# Shaping a minibinder interface on a HigA2-like domain

The binder covered a largely helical surface of the HigA2-like helix-turn-helix domain-containing protein from Halomonas. One long stretch of helix offered hydrophobic side chains interspersed with arginines, beside a turn with exposed backbone groups. All structures and outcomes described here were computed, and none came from measurement.

Target sequence: MSTASHTCHTDPSDPPPRRCPDLDVRDLEQRTRLMRIITRLIALSDLGNRDIARRAGLPMQKVSDLLAGRLEQLTIDELRTLRRTIDPELTSS

Starting binder, 85 residues: QEISKDELEEILAEAERIGNPELAFYYHEAIFKFLDKQLKIIRKLEKEGKSREEINKEIREFLRFNRKVFPKDDKFFRRILRRNQ

Computed backbone of the complex, before any changes:
């Protein structure tokens, strides 16, 4: 019987991704692109990590994971939230 | 074209010694450019019809590199980028 649709959960100590990055190279590519954009926006801003996390509604560890390039620790949704938080022009369209 | 883990660590050490946040920013961008390029190579192998086993091997190597090149503790990046605590 092969009806299990959640074959991506391998380690409960890791935060579960919305998608399995090992099985979808396009999702990994999108995460990498978003993290690169967000890191650039953070570097150009005067916002600290604590302020960014507070505005995004995310734990401070997520901002630390972003700056440390830990692709597996942030979902695409979290990355989109961070991008919108730092770049308000993306939220006005 | 490719930046090795050792080269990335050398750039970070120099950025910390000099205290130059712009160099630390370029190090971050170089890492993400490298990761993006690796993923494009994997996607090309996928389009060429390489086996699932070959693709999964490349994805696993990509993730292993990402875990190794970035430390788990962000204190180094926070100090270099002059972010608050």
């Amino acid at each position: 019987m092969s009806t299990a649709s959640h074959t991506c959960h391998t380690d409960p100590s890791d935060p579960p991704p919305r998608r399995c990055p090992d099985l979808d190279v396009r999702d990994l590519e999108q995460r990498t692109r978003l993290m690169r954009i967000i890191t650039r926006l953070i570097a150009l801003s005067d916002l600290g990590n604590r302020d960014i996390a507070r505005r995004a509604g995310l734990p401070m560890q997520k901002v630390s994971d972003l700056l440390a390039g830990r692709l597996e620790q942030l979902t695409i949704d979290e990355l989109r939230t961070l991008r919108r938080t730092i770049d308000p022009e993306l939220t006005s369209s | 074209q490719e930046i090795s883990k050792d080269e990335l660590e050398e750039i970070l050490a120099e950025a910390e010694r000099i205290g130059n946040p712009e160099l630390a920013f370029y190090y971050h961008e170089a890492i993400f450019k490298f990761l993006d390029k690796q993923l494009k190579i994997i996607r090309k192998l996928e389009k060429e019809g390489k086996s699932r086993e070959e693709i999964n091997k490349e994805i696993r190597e990509f993730l292993r590199f990402n875990r190794k090149v970035f430390p788990k503790d962000d204190k180094f990046f926070r100090r270099i980028l002059r972010r608050n605590q």

The binder engaged this surface through its second and third helices. Each design was made from, and compared with, the best one so far, called the incumbent. Mutations always refer to the binder.

## The target's turn and hydrophobic stripe

R67Y, in helix 3, was far inferior by the score. Binder R67 had formed a salt bridge with target E72, which neutral tyrosine cannot reproduce. The lost charge pair may have contributed, but the variant could not be placed reliably on the target.

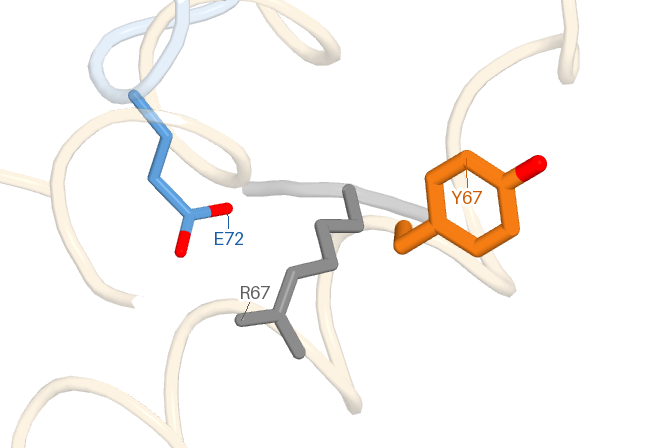
R67Y laid onto the earlier pose near target E72, with the old side chain gray, the new one orange and target residues blue. Throughout, dashed lines are the polar contacts of just the one model drawn; only those that persist from model to model count as bonds in the text.

K33R+N66E+F70L+F77I brought a large predicted loss. Binder K33 had lain beside target R36, N66 had hydrogen-bonded to the backbone of target G69, and the two phenylalanines had covered target L67, A68 and G69. Smaller aliphatic groups may have covered this turn poorly, although the uncertain pose left the cause open.

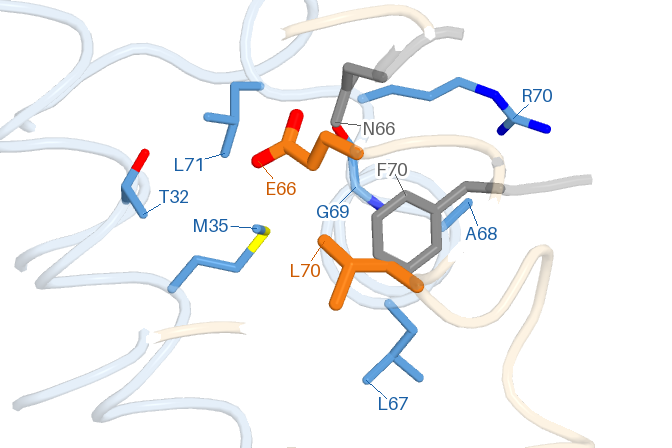
N66E and F70L beside target T32, M35 and residues L67 to L71.

F32S+F70L+P71Q+R83Y came out far behind in the prediction. It removed the binder rings resting on target M35 and R36 and on target A68 and G69, along with a proline whose backbone bonded to target R70. Binder R83 had no regular partner. No dependable pose emerged, so blaming the lost aromatic surface remained a conjecture.

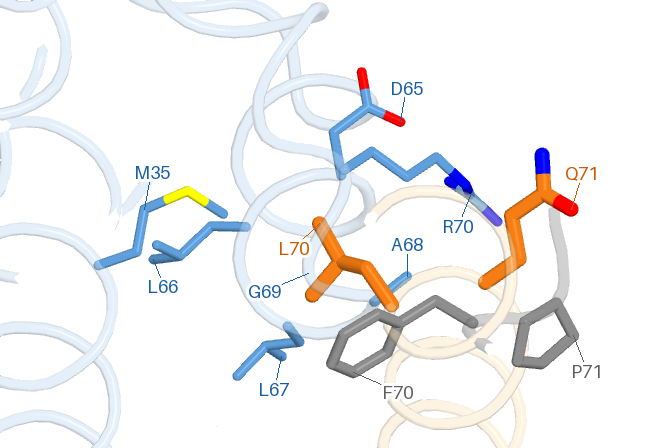
F70L and P71Q laid onto the earlier pose, with target M35 and residues D65 to R70.

F25E+D36G+L39R+F62I was predicted to weaken binding greatly. Binder F25 had lain against target R40 and A43, while L39 and F62 shared target L28, and D36 only grazed target T32. Charges at nonpolar contacts and a flexible glycine within helix 2 were both plausible liabilities, but the complex was too uncertain to distinguish them.

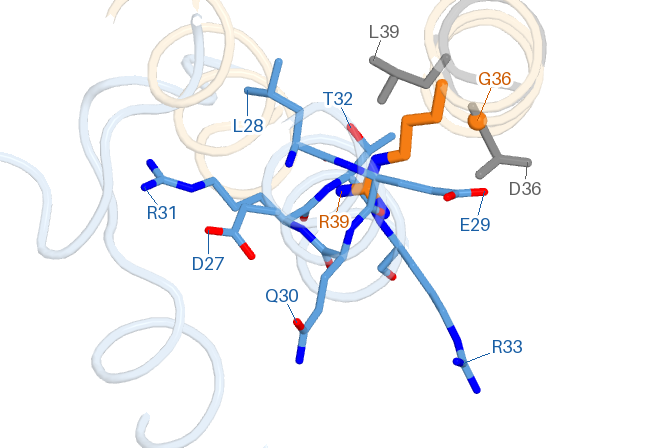
L39R and D36G laid onto the earlier pose along target residues D27 to R33.

## The rim of the interface

R43E left the prediction essentially unchanged. In helix 2, the arginine had paired with target E29 while lying near the like charge of target R26. Glutamate instead faced the negative target E29, but the pose shifted and binder E46 paired with target R26. One salt bridge apparently compensated for another, and the mutation was not retained.

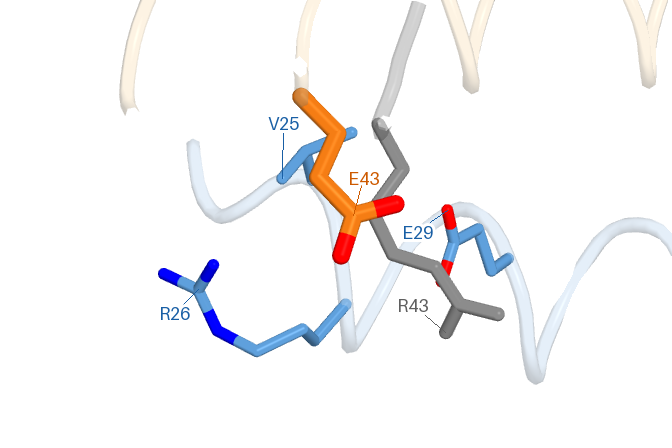
R43E beside target V25, R26 and E29.

P71E was computed to be roughly neutral. The helix 3 backbone bond to target R70 disappeared, and the glutamate merely brushed target A68. New contacts in the shifted pose, including binder L35 against target T32, may have offset the loss. The starting design remained the incumbent.

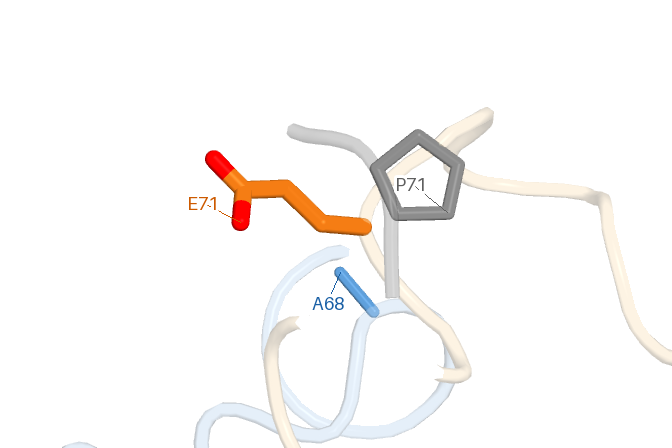
P71E near target A68.

## Around target R36

K33D+N66Q was predicted to strengthen binding and became the incumbent. The helix 2 lysine had put a positive charge beside target R36, whereas aspartate formed a salt bridge with it. Binder Q66 preserved the asparagine's contacts with target G69 and L71. Relief of repulsion was therefore the likelier explanation, although the pose also shifted and neither mutation was tested alone.

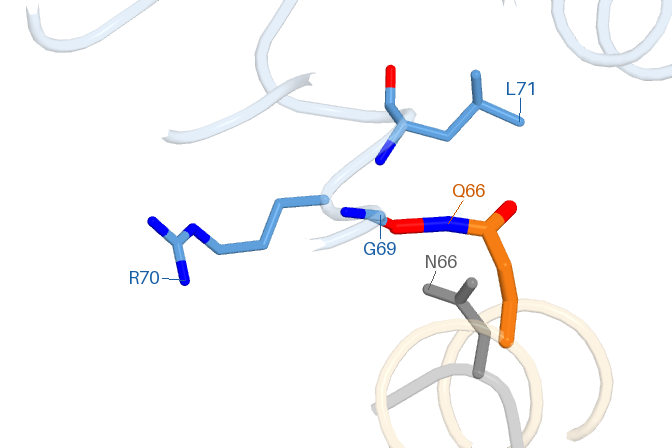
N66Q beside target G69, R70 and L71.

D36E gave a predicted gain and was carried forward. The aspartate in helix 2 had made no persistent contact, but glutamate formed a salt bridge with target R36. Since the charge was unchanged, the extra methylene probably supplied the necessary reach.

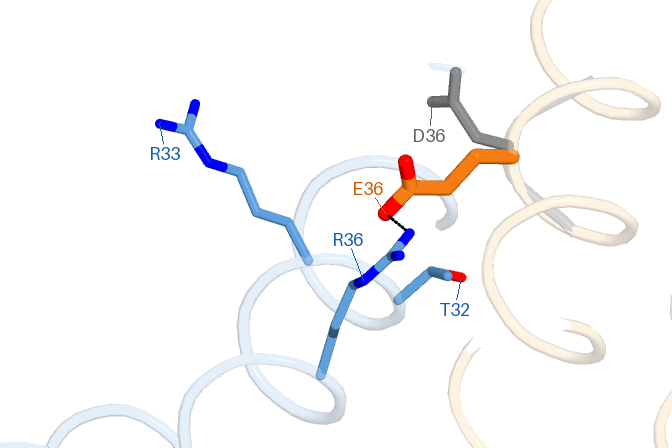
D36E with target T32, R33 and R36.

E29S+D73I came out ahead in the prediction, and both mutations were kept. Serine gave up a salt bridge and scarcely reached target R36, while binder position 73 lacked a lasting contact before and after. Elsewhere, binder H28 settled against target R36, and binder R78 and R82 gained contacts with target A43 and I42, respectively. With binder D33 and E36 present, another acid may have been dispensable, but the gain could not be assigned to either mutation.

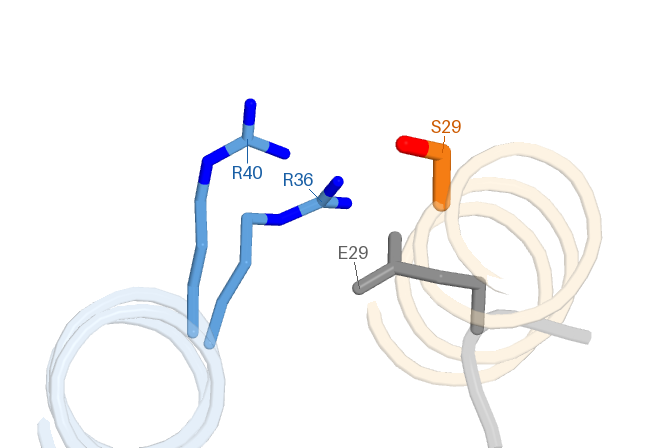
E29S near target R36 and R40.

## The central face and adjoining turn

F25D+Q66R+R67N+R78E was computed to be unfavorable. Binder D25 and R66 formed salt bridges with target R40 and E72, respectively. However, the F25 ring no longer covered target L44, position 67 lost its own bridge to target E72, and position 78 let go of target I42, A43 and N49. In the shifted pose, the new charge pairs seemingly did not repay these losses.

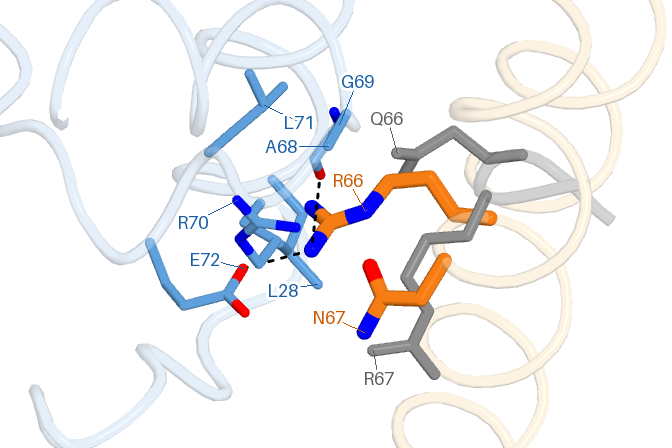
R67N and Q66R with target L28 and residues A68 to E72.

Q66R alone was level with the incumbent by the score and was not adopted. Arginine kept the contacts with target G69 and L71 and added a salt bridge to target E72, perhaps of little value because binder R67 already supplied one. This suggested that the preceding loss had depended on the other mutations.

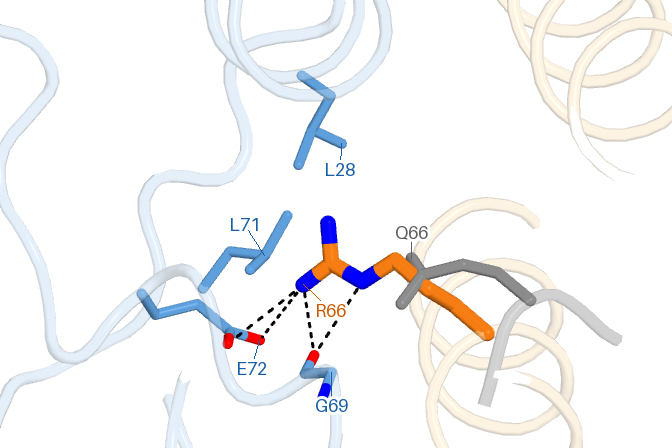
Q66R with target L28, G69, L71 and E72.

For F32G, the predicted loss was large. The helix 2 phenylalanine had spanned target T32, M35 and R36, whereas glycine made only glancing contact with R36. Binder R78 also lost its partners. This single mutation showed the importance of F32, probably reflecting both its broad nonpolar surface and glycine's poor support for a helix.

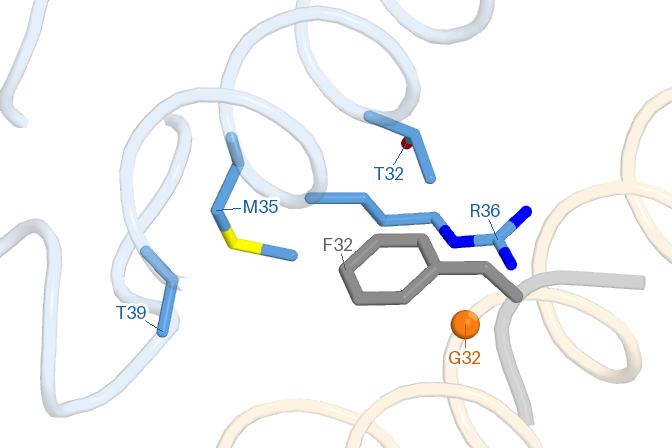
F32G facing target T32, M35, R36 and T39.

G19L+D33N+Q66L+L81A was superior by the score and replaced the incumbent. Binder L66 surrendered the hydrogen bond to target G69 but nestled against target M35, G69 and L71, a setting suited to a nonpolar side chain. Binder N33 held target R36 through a hydrogen bond in place of a salt bridge. The binder's loop residue 19 made no sustained contact, and L81A removed one with target A43. Better packing at position 66 was a plausible cause, though it was not isolated.

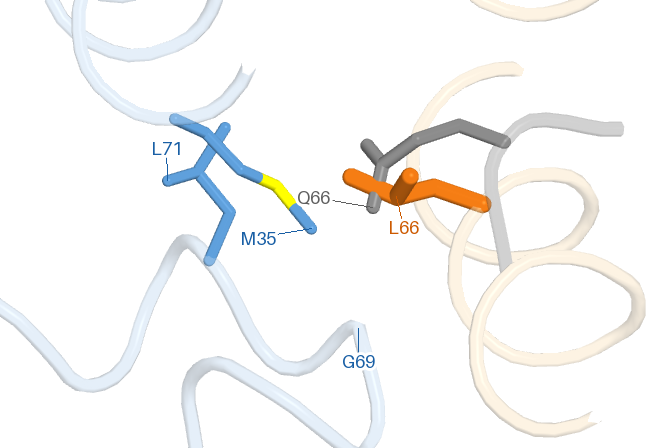
Q66L among target M35, G69 and L71.

I59F+F62P+L66V+F70E fell far behind in the prediction. The replaced helix 3 residues had formed a nonpolar face against target V25, L28, M35, L67 and L71, among others. Proline could have disrupted the helix, and glutamate would have brought charge into a hydrophobic patch, but no trustworthy pose was available to check either idea.

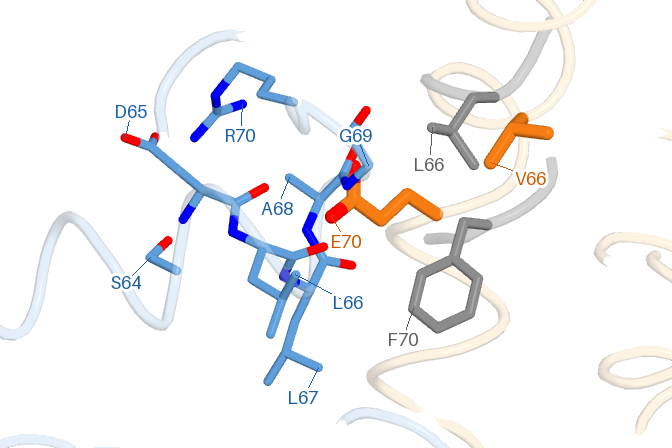
F70E and L66V laid onto the earlier pose beside target residues S64 to R70.

H28Q+L66R was predicted to weaken binding. In helix 2, glutamine replaced the histidine's packing against target R36 and R40 with hydrogen bonds, and kept a bond to target T39. Binder R66 bonded to target G69 and E72 but lacked the leucine's contact with target M35. The added polar interactions appeared to be a poor exchange for packing.

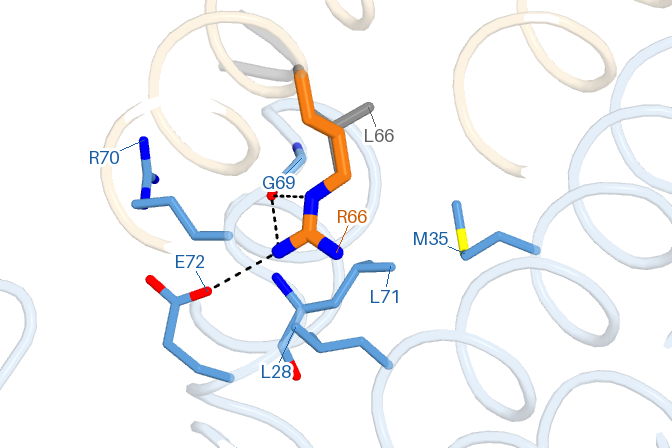
L66R with target L28, M35 and residues G69 to E72.

I18K+H28Q was computed to be strongly unfavorable. Binder Q28 retained the hydrogen bond to target T39 but lost the ring's contacts with target R36 and R40. Position 18, in helix 1, had no stable target contact in either form, so any effect of lysine may have acted through the binder's fold. The contacts alone did not explain the size of the loss.

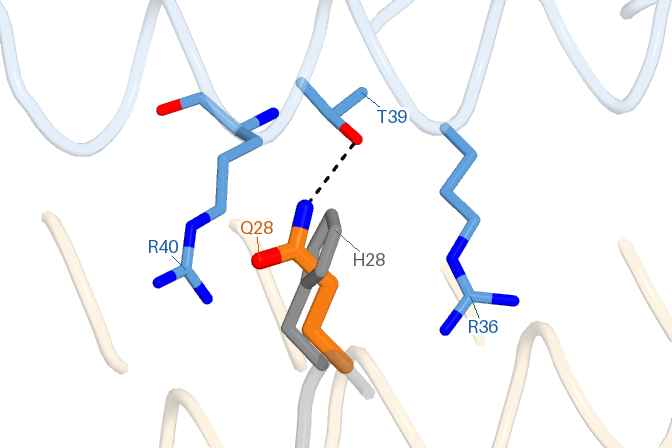
H28Q beside target R36, T39 and R40.

## The interface as a whole

The best design was the one produced by G19L+D33N+Q66L+L81A. Relative to the start, it carried G19L+E29S+K33N+D36E+N66L+D73I+L81A and was far superior by the score, with a confidently predicted interface.

Final binder: QEISKDELEEILAEAERILNPELAFYYHSAIFNFLEKQLKIIRKLEKEGKSREEINKEIREFLRFLRKVFPKIDKFFRRIARRNQ

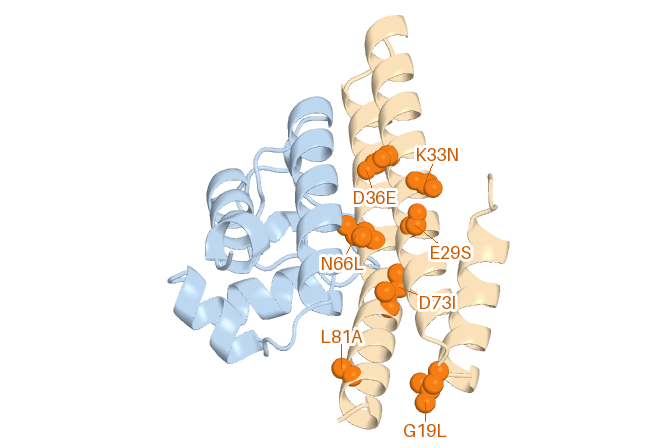
The final complex, with the target pale blue, the binder pale orange and side chains that differ from the start as orange spheres.

The predictions favored a nonpolar center around target M35, supplied by binder F32, L66 and F70. Binder L39, I42, I59 and F62 extended it toward target V25 and L28, while F25 and F77 covered target A43. The evidence was firmest for F32, since the others were changed only in combination or not at all.

Around target R36, the predictions favored an acid with sufficient reach at binder position 36, accompanied by neutral hydrogen-bonding groups at 29 and 33. They also supported keeping binder R67 opposite target E72 and, less directly, the H28 ring against target R36 and R40.

The features to avoid, by the same predictions, were a stripped side chain at binder position 32 and, more tentatively, positive charge beside target R36, charges on the hydrophobic face, and glycine or proline within the contact helices. An extra salt bridge did not guarantee a predicted gain, and designs that exchanged good packing for such bridges came out behind.